# Building a minibinder along the edge of a helix-turn-helix regulator

An arginine sat one place from the end of the target chain, its long, positively charged side chain just beyond a strand rich in isoleucine. The target was a helix-turn-helix transcriptional regulator from Mediterraneibacter, possibly a single domain of it, and the binder was an 89-residue miniprotein.

The target sequence: MLEYKSTEQFLHDYRKYLNEKGITNAHVARKMNISPQQLQNIFKKKQLNIIDLKKLCNAIDLEFIIDIKARE

The starting binder: GSSSSSSSTWYRYRAQPIEGAEIFLDEKDGALIVVAKPKNAPRVLRELREQIIESAGTDDLELEVVSRRMVDGKPVLKVEVVKAPAAAQ

Modelled complex:
């Protein structure tokens, strides 16, 4: 399970997960319907919006869910 | 009373795209950061609330804008989810 703590930590863990599963960047780019260059730009970003995070997870058959604690 | 039935509840939120908006997670306190043009902000907040309510399965939740900033002519809103029945407006 990948956990979001920061964009940098998430991208580090995501790329490690790809290597462990033998998933190529080309596979991810194809699933996201973007170019390999656009994917590399995403990996360089310092902040990702929640839709980018969702798309990265969906590309490798993982679901991105945000846990919200409602304030009383 | 010795009642302890009140407890914090975690809600799952499955994000969907909202037209005209970018939404980020605030890493430090788990709030949502909403970036949208002023003309779109009321709709974006309403749609965001609807997504959260639908995912959580309850309509007792409201969004509270806890801060506002203008960046390059766009509002940057920090939004928290609150439980409405506490009358804590």
């Amino acid at each position: 399970m990948l956990e979001y703590k920061s964009t940098e930590q998430f991208l580090h863990d995501y790329r490690k997960y790809l290597n462990e599963k033998g998933i190529t960047n080309a596979h991810v780019a194809r699933k996201m319907n973007i170019s390999p260059q656009q994917l590399q730009n995403i990996f360089k970003k310092k902040q990702l919006n929640i839709i980018d995070l969702k798309k990265l997870c969906n590309a490798i058959d993982l679901e991105f869910i945000i846990d919200i604690k409602a304030r009383e | 009373g010795s009642s302890s039935s009140s407890s914090s509840t975690w809600y799952r939120y499955r994000a969907q795209p909202i037209e005209g908006a970018e939404i980020f997670l605030d890493e430090k306190d788990g709030a949502l950061i909403v970036v949208a043009k002023p003309k779109n902000a009321p709709r974006v907040l309403r749609e965001l609330r609807e997504q959260i309510i639908e995912s959580a399965g309850t309509d007792d939740l409201e969004l509270e804008v806890v801060s506002r900033r203008m960046v390059d002519g766009k509002p940057v809103l920090k939004v928290e989810v609150v439980k409405a029945p506490a009358a804590a407006q």

That arginine was the target's R71, and the binder's fifth strand ran beside it. The binder's first strand paired with the target strand at I66 and I68, while its second lay along target residues Q47 to I50.

Every structure and every change in binding here came from computation, not experiment. Each variant was built on and compared with the best design so far, which we will call the parent.

## The first and fifth strands

We began with Y13V/Q16D, which was expected to reduce affinity. The binder's Y13 had rested against target I50, I66 and I68. Valine kept the backbone hydrogen bond to I66, but its short side chain reached only I68. The binder's D16 gained a salt bridge to target K54, which apparently did not make up for the lost hydrophobic packing.

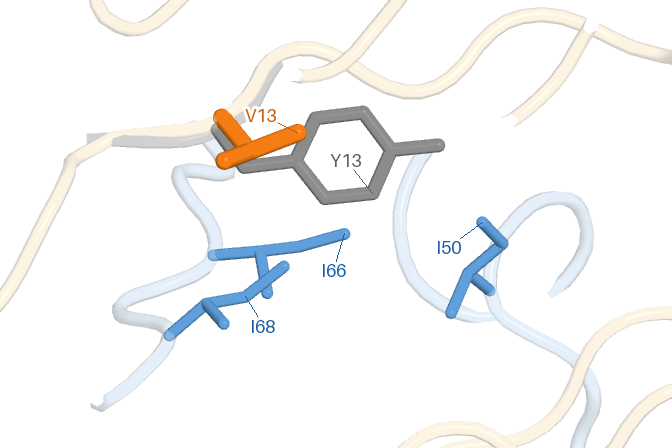
Y13V beside target I50, I66 and I68, with the old side chain in gray, the new one in orange and target residues in blue. Dashes in these pictures mark polar contacts in a single prediction; the discussion ignores those that don't recur across predictions.

Y11F/E27K left predicted affinity about where it was, so the parent stayed. Binder position 11 held its backbone hydrogen bond to target I68, while its packing shifted from A70 to I68. At position 27, glutamate had touched target S6 and hydrogen-bonded to the T7 backbone, whereas lysine only grazed S6.

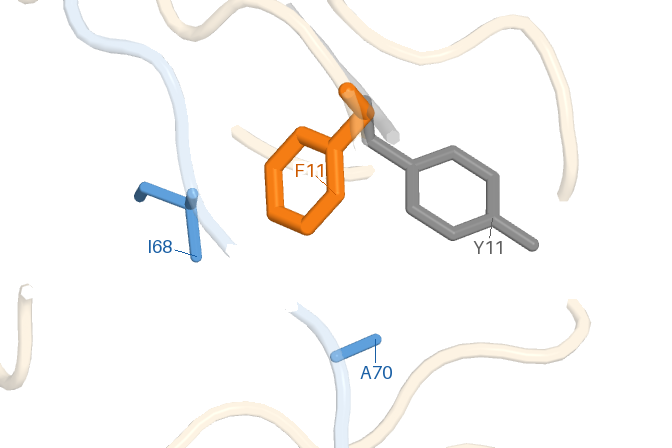
Y11F with target I68 and A70.

For E80D/K83L, no real change in affinity was expected. On the binder's fifth strand, the shorter D80 still formed a salt bridge with target R71. Like the lysine before it, L83 lay against A70 and bonded to R71 through the backbone. The same contacts survived with different side chains, and the pair was not kept.

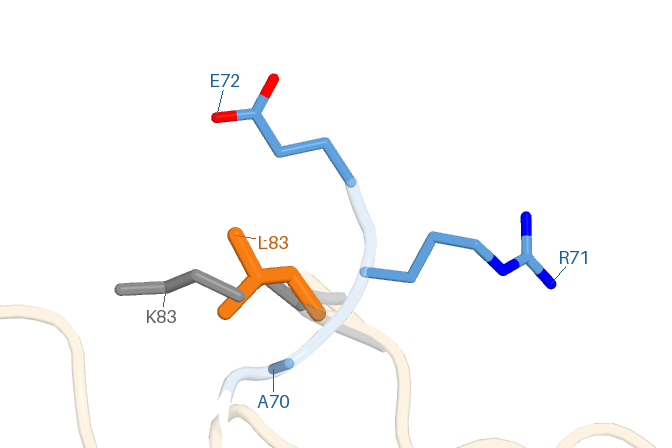
K83L alongside target A70, R71 and E72.

R14V/A88S also came out level with the parent in predicted affinity. The binder's loop residue R14 gave up a salt bridge to target E63, and valine merely brushed K54. Position 88 had no lasting contact in either form. That salt bridge therefore seemed dispensable, although the parent retained it.

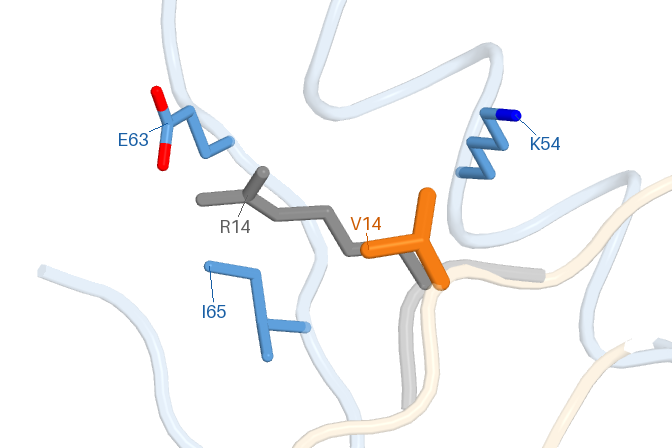
R14V near target K54, E63 and I65.

Next came Y13V/E80S, and affinity was expected to fall. Valine again lost target I50 and I66 as packing partners, and serine gave up the salt bridge to R71. With the same valine in two weaker variants, suspicion fell on the missing ring, though it was never tested alone.

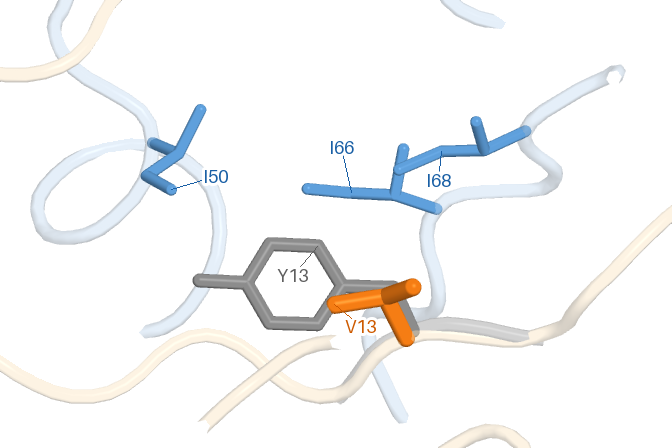
Y13V against target I50, I66 and I68.

I52T/V81I was likewise expected to reduce affinity. The binder's I52, on its first helix, had touched target I68, and the smaller, more polar threonine did not. At position 81, isoleucine kept I68 and the backbone bond to R71 but lost A70. Poorer hydrophobic cover may have outweighed a new salt bridge from binder R12 to target D67.

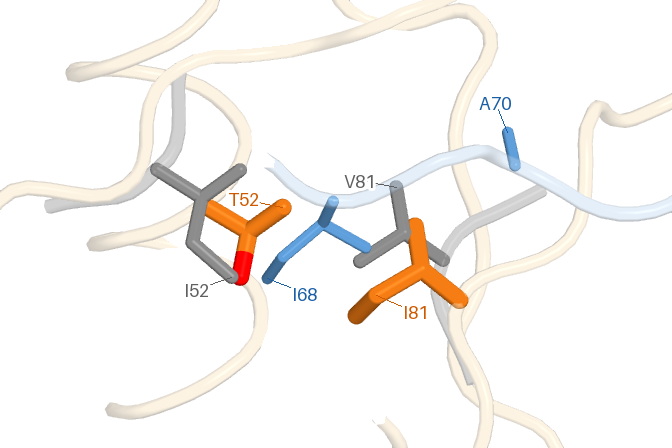
V81I and I52T around target I68 and A70.

## The second strand and the flanking loops

L25Y/E27K was expected to enhance affinity, and it became the parent. On the binder's second strand, leucine had contacted target Y4, I50 and I66. Tyrosine kept Y4 and I66, let go of I50 and added a hydrogen bond to the D67 backbone. K27 now formed a salt bridge with target E3, bonded to the Y4 backbone and lay along Y4 and K5. Because E27K had brought no gain alongside Y11F, the new ring may have been responsible, perhaps partly by helping the lysine settle.

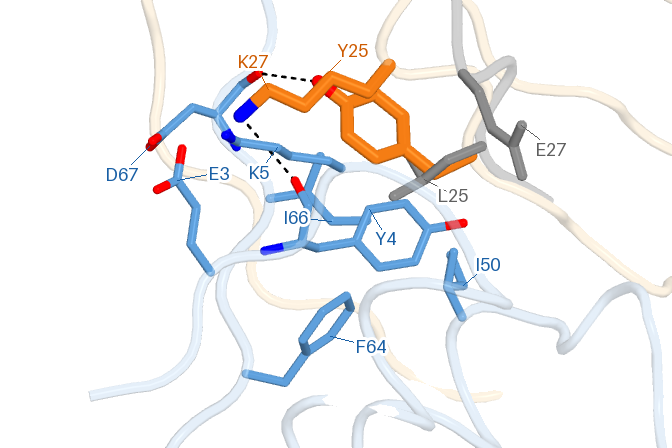
L25Y and E27K among target E3, Y4, K5, I50, F64, I66 and D67.

With E22Q/F24L, the expectation was reduced affinity. The binder's Q22 still hydrogen-bonded to target N49 but no longer packed against it. F24 had spanned target Q47, L48 and N49, and leucine fell short of Q47. A hydrogen bond from binder Q16 to target K54 also disappeared. Either the smaller side chain or the lost charge could have mattered.

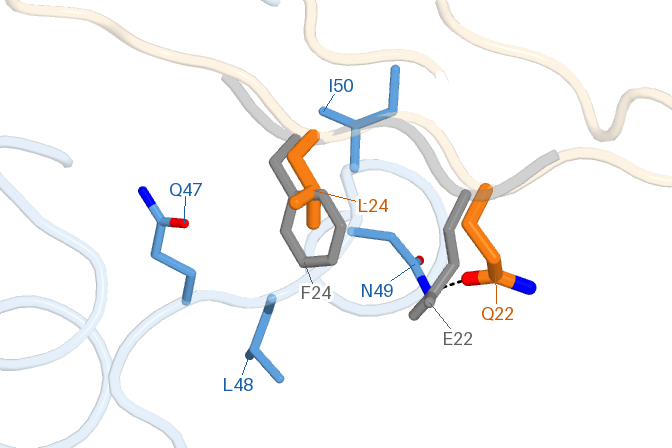
F24L and E22Q beside target residues Q47 to I50.

S8D/T9E was expected to make little difference to affinity and was set aside. These positions lay in the loop before the binder's first strand. One might have pictured D8 pairing with target K69, but it hardly touched the lysine that serine had rested against. E9 preserved threonine's backbone hydrogen bond to A70, which needed no particular side chain.

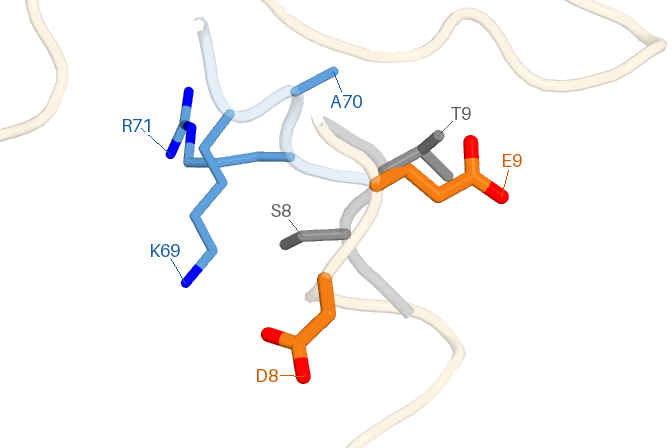
T9E and S8D near target K69, A70 and R71.

For Y25F/E50R, enhanced affinity was predicted, and both mutations were carried forward. The binder's F25 remained against target Y4 and I66 without the hydrogen bond to D67, suggesting that the ring mattered more than the hydroxyl. Binder position 50, in the first helix, made no steady contact as either glutamate or arginine. The contacts did not explain the gain.

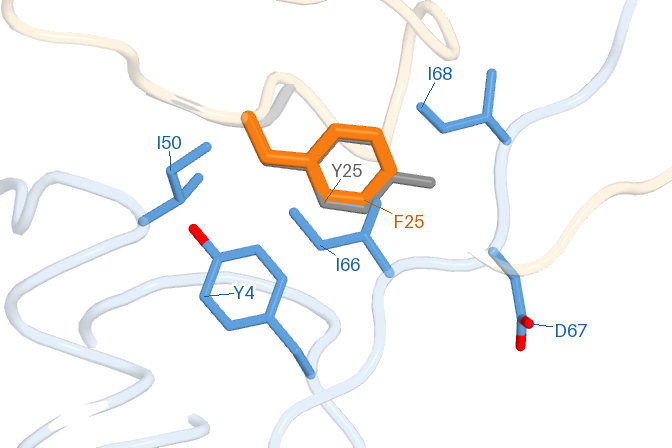
Y25F with target Y4, I50, I66, D67 and I68.

## Around the target's isoleucines and N49

W10E/A15E was expected to reduce affinity sharply. The binder's W10 had stretched across target D67, I68 and K69. Glutamate packed only on K69 and put a negative charge close to D67. E15 kept alanine's backbone hydrogen bond to target K54 and touched more of the target, but it brought a charge up against I50, I51 and F64. Charge repulsion, the missing ring and an acid among hydrophobic residues were all plausible costs.

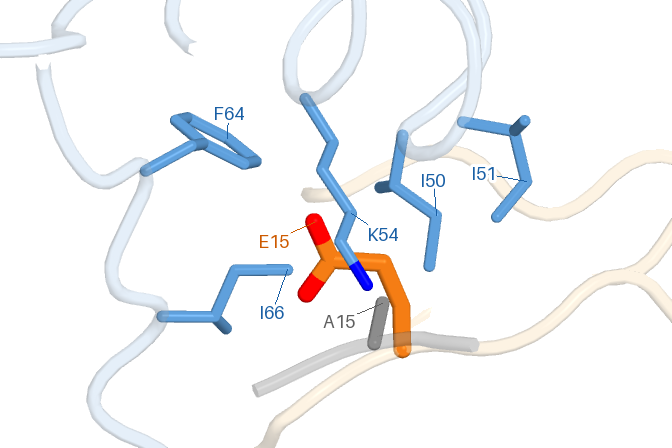
A15E among target I50, I51, K54, F64 and I66.

A large drop in affinity was also expected for E22F/L32M. Phenylalanine touched target N49 but could not hydrogen-bond to its amide as glutamate had. On the binder's third strand, L32 had reached target I68, and methionine did not. Binder Y13 also lost target I50 as F25 picked it up, and K27 stopped packing on Y4, hinting at a wider shift in the fit.

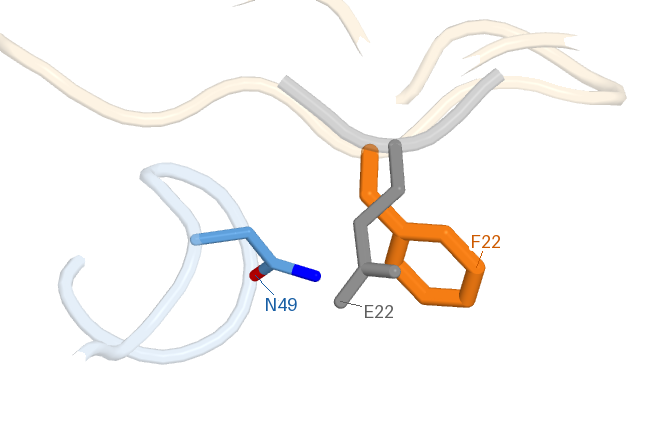
E22F next to target N49.

Y13I/V81D was expected to weaken affinity greatly. The complex could not be placed with confidence, so there were no new contacts to read. In the parent, binder Y13 and V81 had both covered target I68, along with its hydrophobic neighbours. Removing the ring while introducing a charge probably suited that surface badly.

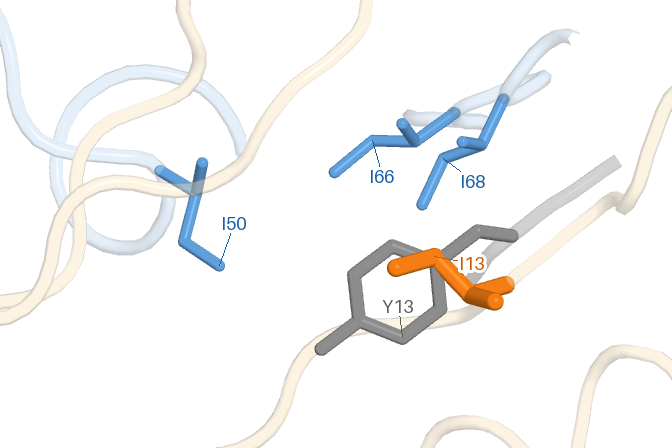
Y13I with target I50, I66 and I68.

Y13F/F25L, too, was expected to reduce affinity substantially. Yet the binder's F13 kept tyrosine's contacts with target I50, I66 and I68, and L25 touched Y4, I66 and now I50. Binder L32 did slip away from I68, but the contacts hardly accounted for so large an effect. The hydroxyl at 13, the ring at 25, or both may have contributed.

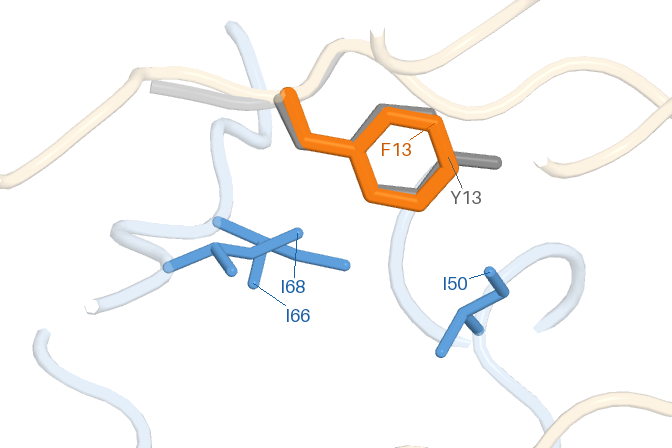
Y13F facing target I50, I66 and I68.

S3L/E22D was expected to enhance affinity and replaced the parent. Binder position 3, in the N-terminal tail, had no stable contact before or after. D22 kept the hydrogen bond to target N49 without glutamate's packing. A shorter acid might have held that bond with less flexibility to lose, but neither mutation could be credited alone.

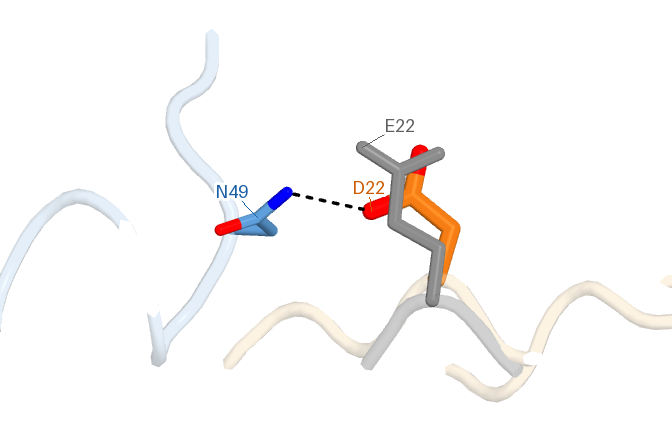
E22D beside target N49.

F24M/E64K lowered the expected affinity. Methionine touched target Q47 and N49 but missed L48, so, like leucine earlier, it covered only part of the phenylalanine's footprint. On the binder's fourth strand, reversing the charge at 64 removed a salt bridge to target R71. New contacts, including binder K27 with target E3 and binder D29 with R71, apparently did not compensate.

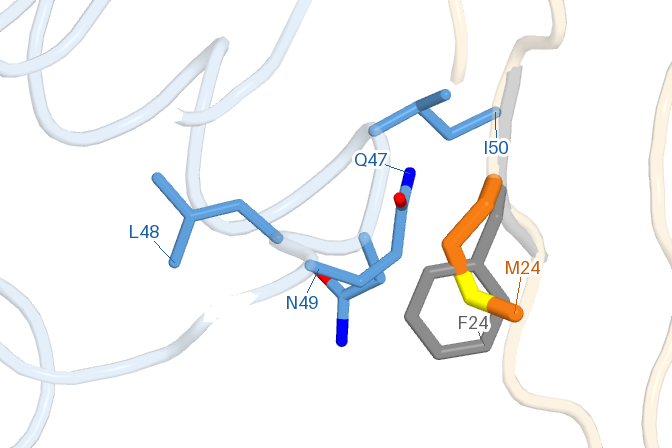
F24M along target Q47, L48, N49 and I50.

## The interface as a whole

The best design overall was the S3L/E22D variant, which differed from the start by S3L/E22D/L25F/E27K/E50R. It was expected to have much higher affinity than the starting binder, and its interface was predicted with confidence.

Its sequence: GSLSSSSSTWYRYRAQPIEGADIFFDKKDGALIVVAKPKNAPRVLRELRRQIIESAGTDDLELEVVSRRMVDGKPVLKVEVVKAPAAAQ

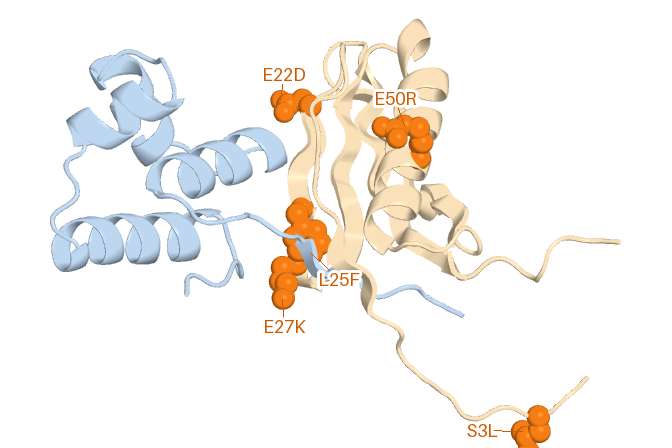
The final complex, with the target in pale blue, the binder in pale orange and side chains that differ from the start as orange spheres.

So what did this target want? Since mutations came in pairs, these lessons remained inferences. The predictions favored backbone pairing from binder positions 11, 13, 23, 81 and 83, with hydrophobic cover over target I50, I66 and I68. That meant tyrosine at binder position 13, where even phenylalanine appeared only in a weaker variant, and an aromatic ring at 25 against target Y4 and I66. Binder W10 and F24 were best left as broad rings, with L32, I52 and V81 as supporting aliphatic side chains.

At the rim, the predictions favored a short acid at binder position 22 for target N49, lysine at 27 alongside the ring at 25, and acids at 64 and 80 for target R71. Binder positions 8, 9, 11, 14 and 83 seemed more forgiving. The changes to avoid were those that accompanied weaker predicted binding: shrinking the aromatic side chains, removing the acids that faced target N49 and R71, and placing negative charge beside target D67 or against the isoleucines.